User: What surface of the target does the binder cover?

The target is a glutaredoxin from Georgenia: MSTSPARVTVVTAPGCPFYAGVVNTLDKLAERHDLTVIEVLAQTPEGMVLVDEFRPAMMPLVLVDGVYFSEGVLPAERLEQRLAETRSA

The starting binder is: SSEAIDAAVAYFKENKGEDSGITAEEFEQKLIEVLEAKTDDAAFAILDELMNKYGLDEAVAVLFKRNPELYKRYSRRAAQ

Folding the sequences together gives this model.
Amino acid sequence: MSTSPARVTVVTAPGCPFYAGVVNTLDKLAERHDLTVIEVLAQTPEGMVLVDEFRPAMMPLVLVDGVYFSEGVLPAERLEQRLAETRSA
Amino acid sequence: SSEAIDAAVAYFKENKGEDSGITAEEFEQKLIEVLEAKTDDAAFAILDELMNKYGLDEAVAVLFKRNPELYKRYSRRAAQ
């Protein structure tokens, strides 16, 4: 029986230099893991709440199931380990 | 030498940065050129090269963590 997809929230802003790398990493991980990517622009009301709560120094801010995970570069191996511990068979 | 450069070069060495196609010495020299650049355009061209050509995003992020003003300026130029 599979678990629910992991919810990966990506809070980003226009011009962020790390955005493409984060998306590429998530695309690759989605090939091996059941995950849903939710993109939120930082300037929207929803994004401003998240930025105010987590106060990232770099974008994108990445949350997994609503819990802070990373900012700036997305560490692929660490995220894969986290997903394997809770959601992957 | 700048502590920010030293931290980024240490990360590069510890994380197989030479698989990118440049040596630690070349990476360090490029970071020195970023910080000594006379214009933002010159610095940003080097940062583009490091991230887009060599894929050294993680090591560059170490530099940005220690130099948040450079990060903010670099991020804003792409909004144009």

Advisor: It covers a largely nonpolar patch: target F18 in a helix, and target G15, P17, M58, M59 and V73 in loops. Binder M51 in helix 3 meets target P17 and F18. In helix 4, D57, A61 and F64 surround target F18, while E58 touches target V73. In helix 5, Y71 rests on target P17, F18 and M58 and hydrogen-bonds to the target M59 backbone; Y74 meets target P17, and A78 target G15. All structures and outcomes here come from computation, not experiment.

User: What do the binder edits A61L, F64W, Y71I and Y74M do?

Advisor: Predicted binding is greatly reduced, with no reliable placement on the target. Larger side chains at 61 and 64 may crowd target F18, and isoleucine cannot supply Y71's hydrogen bond.

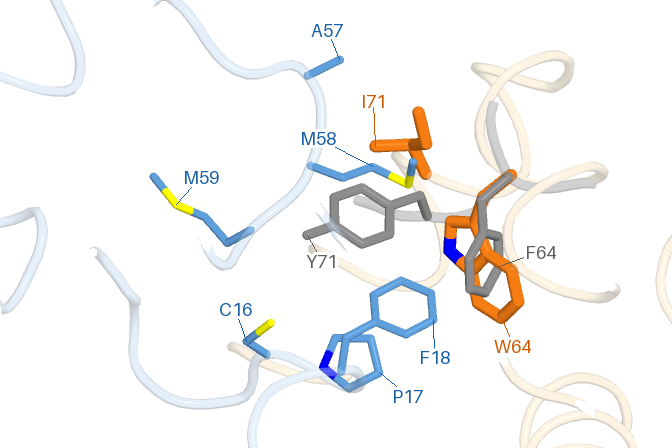
Y71I and F64W are overlaid on the earlier pose near target P17, F18 and M59, with old side chains gray, new ones orange and target residues blue. Throughout, dashed lines are the polar contacts of just the one model drawn; only those that persist from model to model count as bonds in the text.

User: And M51F, D57K, A61E and Y71P?

Advisor: This variant is predicted to be strongly deleterious. Its position on the target is uncertain. Charge at 61 probably suits target F18 poorly, and proline may disrupt helix 5.

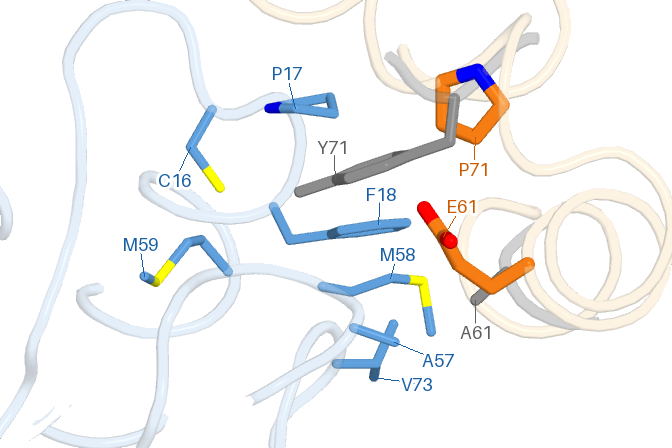
Y71P and A61E are overlaid on the earlier pose near target F18 and M58.

User: What about just A61I and Y71W?

Advisor: The pair underperforms badly in silico, and no dependable complex emerges. Both residues grow, suggesting that the space around target F18 has little room for extra bulk.

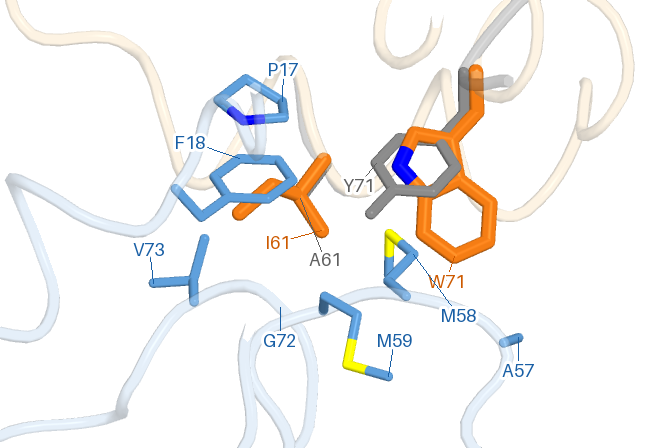
Y71W and A61I are overlaid on the earlier pose near target P17 and F18.

User: How do I5L, D48E, R66N and S75Y fare?

Advisor: They are predicted to weaken binding, and the pose becomes doubtful. Only S75, in helix 5, originally reaches the target, grazing its P14, G15 and P17. Tyrosine may fit awkwardly there, but the other edits could also contribute.

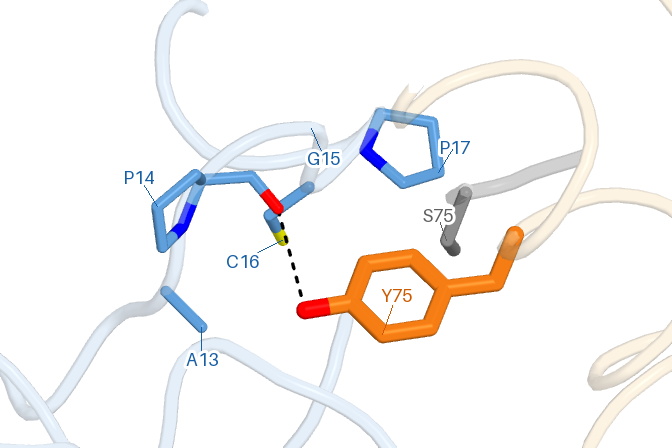
S75Y is shown with target P14, G15 and P17.

User: What follows from D57L, A61R, F64T and S75I?

Advisor: Predicted binding is reduced, without a trustworthy pose. Three edits border target F18, which plausibly loses an aromatic partner at 64 and gains a bulky, charged neighbor at 61.

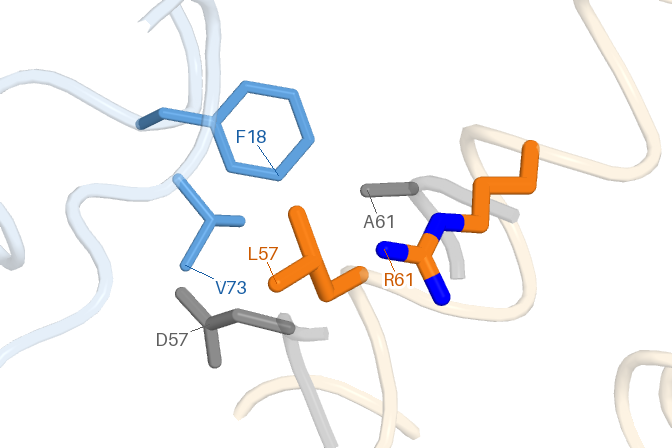
A61R and D57L are overlaid on the earlier pose near target F18 and V73.

User: And Y11A, I32T, D57E and A78Q?

Advisor: The combination is predicted to be beneficial and becomes the best design so far. Positions 11 and 32, in helices 1 and 2, have no lasting target contact. E57 still meets target F18 and Q78 target G15; their longer side chains may cover these residues better, though neither edit is isolated.

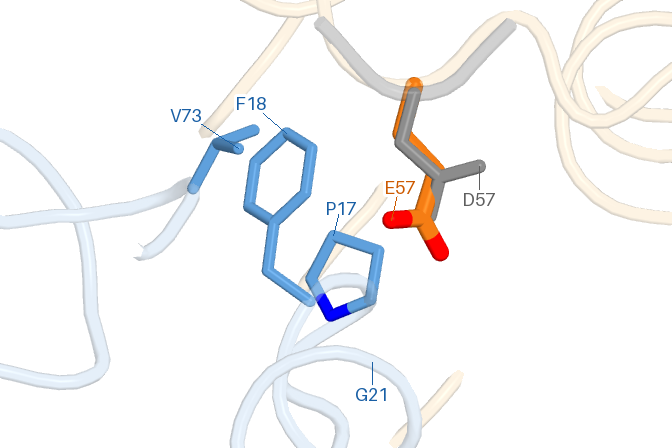
D57E is shown with target P17, F18 and V73.

User: On that design, what do M51F, E58S, Y71F and A79G do?

Advisor: They underperform in silico, and the placement is unreliable. Phenylalanine lacks the hydroxyl for bonding to the target M59 backbone. Shortening E58 and A79 may also sacrifice their packing on target V73 and P14, respectively.

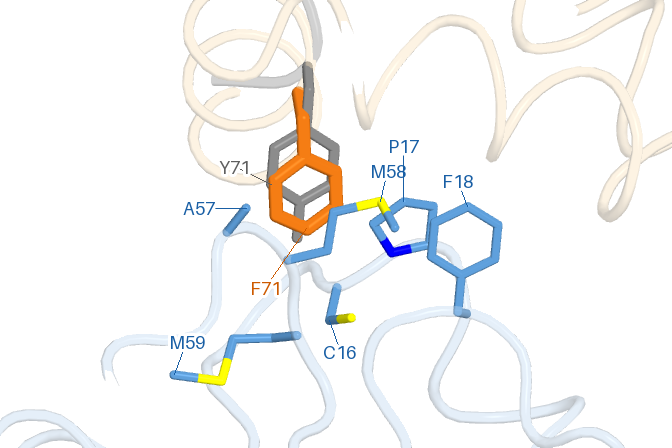
Y71F is shown with target P17, M58 and M59.

User: How about Y54E and E69D?

Advisor: Predicted binding is improved, so both enter the best design so far. Neither position 54, in a loop, nor 69, in helix 5, touches the target steadily before or after, so contacts leave the gain unexplained.

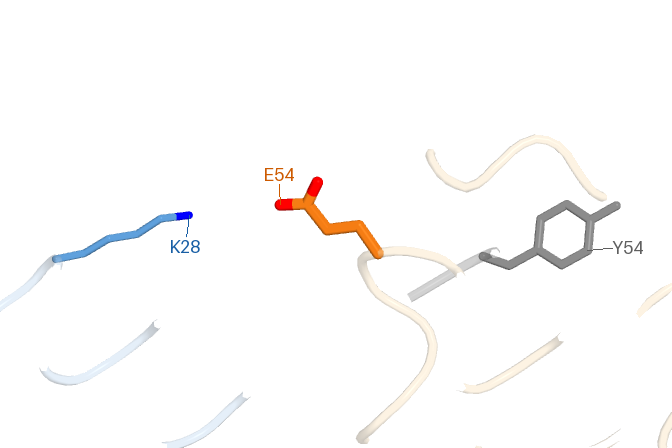
Y54E is shown near target K28, with the old binder overlaid on the new pose.

User: What happens with E54P, F64Y, Y71F and S75A?

Advisor: These are predicted to weaken binding greatly, leaving no credible pose. Position 71 again loses its hydroxyl, while 64 gains one that may be unwelcome beside target F18.

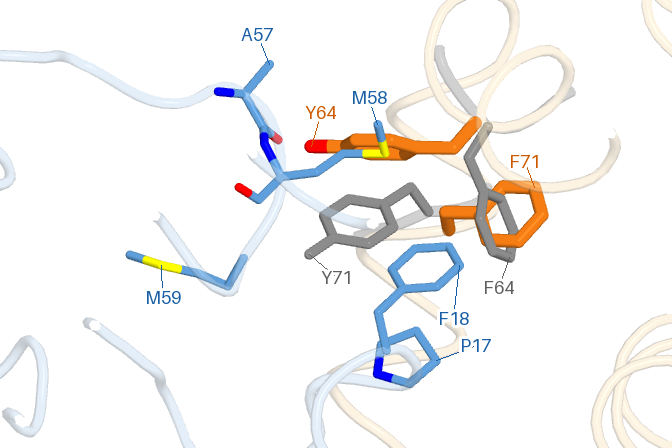
Y71F and F64Y are overlaid on the earlier pose near target F18 and M59.

User: And A61V, Y71N, S75N and Q78N?

Advisor: The variant falls far behind in silico and cannot be placed confidently. Valine may crowd target F18 and M58, both now touched by A61. Asparagine is probably too short to replace Y71's ring and hydrogen bond.

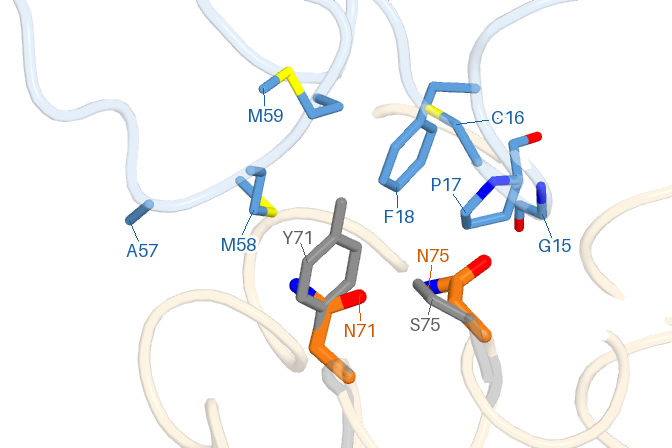
Y71N and S75N are overlaid on the earlier pose near target P17 and M59.

User: What if E54Y and Q78A restore two starting residues?

Advisor: Predicted binding is sharply reduced. Position 54 stays clear of the target and 78 still meets target G15, so the contacts offer no explanation. At least one of E54 and Q78 appears to matter.

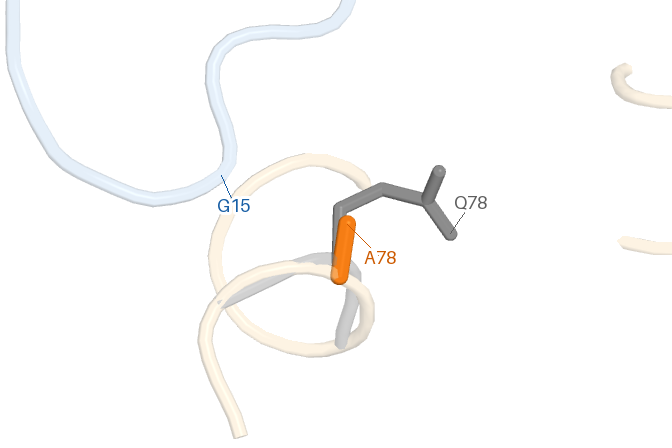
Q78A is shown with target G15.

User: What about E57P, E58Q, Y71D and A79I?

Advisor: The set is predicted to be highly deleterious, with an unresolved pose. Proline may distort helix 4 beside target F18, and aspartate puts charge where Y71 covers nonpolar target P17 and M58.

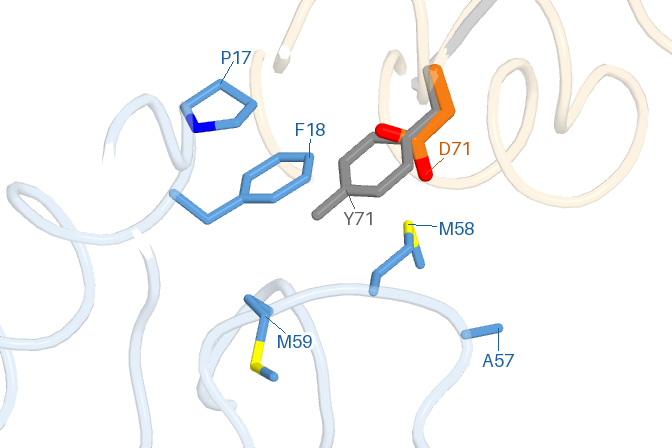
Y71D is overlaid on the earlier pose near target P17 and M58.

User: How do M51V, E54R, Q78T and A79D compare?

Advisor: They underperform by a wide margin in silico. V51 loses target F18 and only brushes target P17, while T78 and D79 lose target G15 and P14; R54 makes no steady contact. Binder R77 gains a hydrogen bond to the target G15 backbone, apparently too little to offset the lost packing.

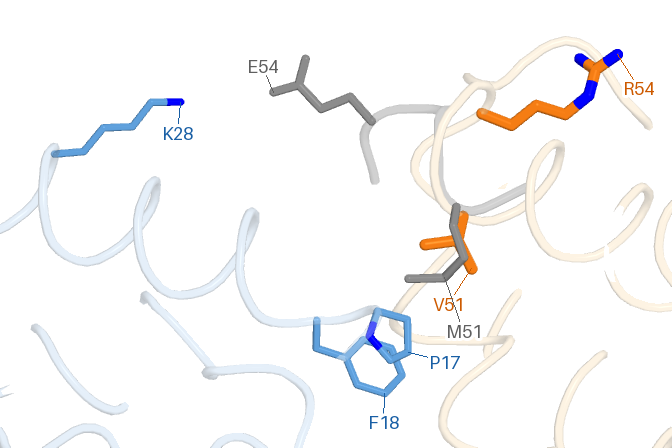
M51V and E54R are shown with target P17, F18 and K28.

User: And E58D with Y71E?

Advisor: Predicted binding is much reduced, and the pose is uncertain. Aspartate may fall short of target V73, while glutamate at 71 is probably a poor match for the nonpolar patch.

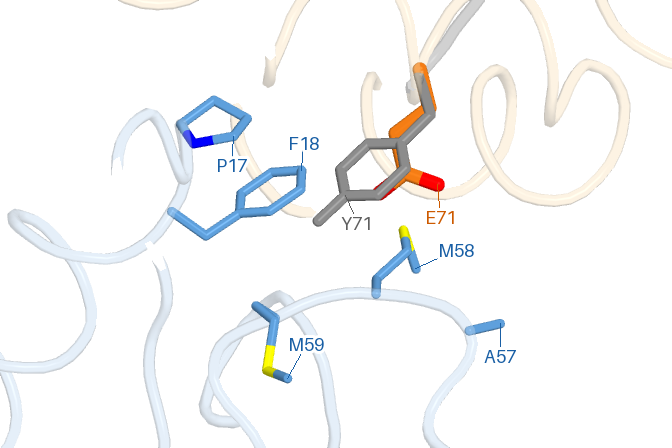
Y71E is overlaid on the earlier pose near target P17, M58 and M59.

User: What do T23S, E28R, L31V and V34I do?

Advisor: Together they are predicted to strengthen binding and are kept in the best design so far. Position 23 lies in a loop and the rest in helix 2, all without steady target contact before or after. An effect on the binder's own fold is possible, but the contacts cannot tell.

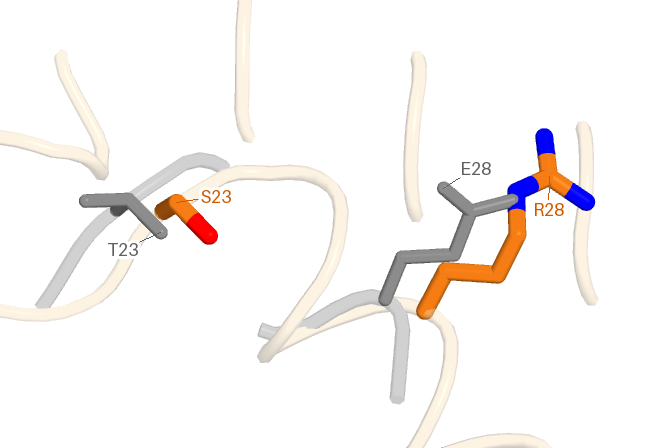
T23S and E28R are shown with no target residue close enough to draw.

User: What about E57D and S75Y?

Advisor: The pair is predicted to be strongly deleterious. D57 still touches target F18. Unlike serine, Y75 lies against target A13, G15, C16, P17 and M59 and hydrogen-bonds to the target A13 backbone, so added contacts do not guarantee a better prediction.

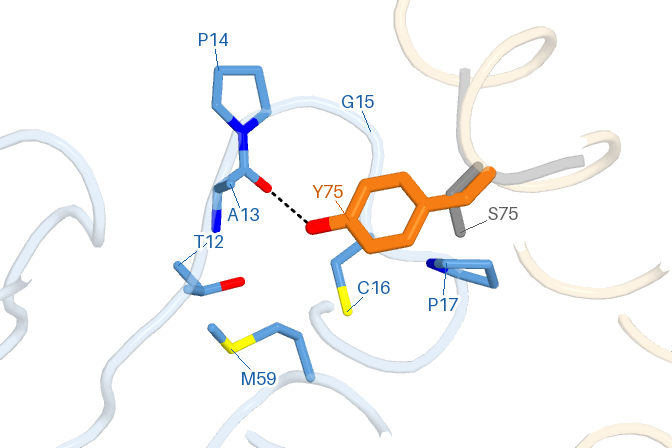
S75Y is shown with target A13, C16, P17 and M59.

User: And S75Y with F64L?

Advisor: This also underperforms heavily in silico. L64 stays against target F18 and Y75 makes the same hydrogen bond, but A79 loses target P14. The tyrosine may be displacing the end of helix 5, although leucine could share the blame.

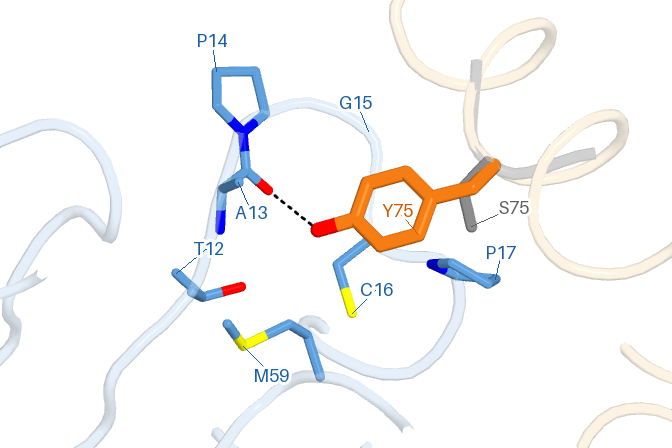
S75Y is shown with target A13, P14, G15 and P17.

User: How do A10E, V31L, E57S and S75Y fare?

Advisor: Predicted binding is greatly reduced, with no convincing pose. A10, in helix 1, and V31 have no steady target contact to lose. Serine at 57 may cover target F18 less well, and tyrosine at 75 again accompanies a decline.

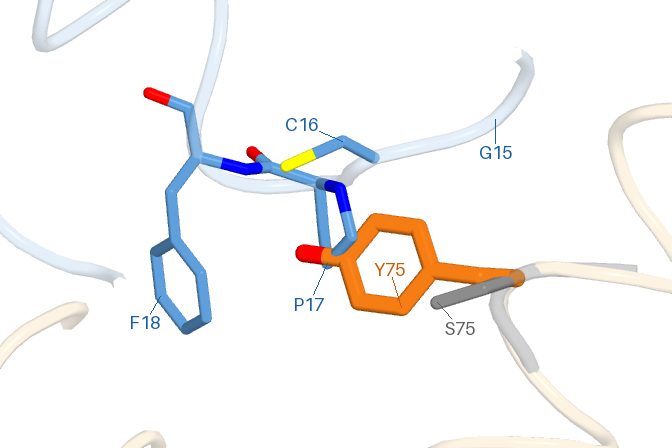
S75Y is overlaid on the earlier pose near target G15, C16 and P17.

User: Which design is best overall?

Advisor: It carries Y11A, T23S, E28R, L31V, I32T, V34I, Y54E, D57E, E69D and A78Q. It far outperforms the start in silico and has a confidently predicted interface.

Its sequence is: SSEAIDAAVAAFKENKGEDSGISAEEFRQKVTEILEAKTDDAAFAILDELMNKEGLEEAVAVLFKRNPDLYKRYSRRQAQ

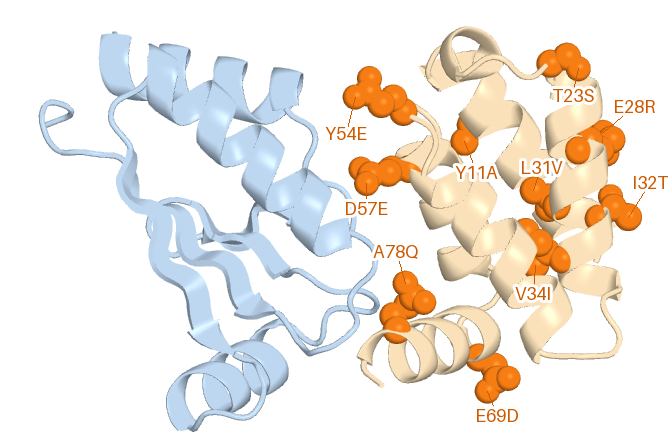
The final complex has the target pale blue, the binder pale orange and side chains that differ from the start as orange spheres.

User: What does this target want from a binder?

Advisor: The predictions favor nonpolar packing around target P17 and F18: flexible M51, small A61, and aromatic F64 and Y74. They favor tyrosine at 71, with its ring on target P17 and M58 and its hydroxyl available to the target M59 backbone. Around this core they favor long polar side chains, with E57 on target F18, E58 on target V73 and Q78 on target G15, plus small A79 on target P14 and glutamate in the loop at 54.

They argue against enlarging A61, replacing Y71, putting proline in the contacting helices or using tyrosine at 75. Every variant combines edits, so these preferences are inferred from recurring patterns.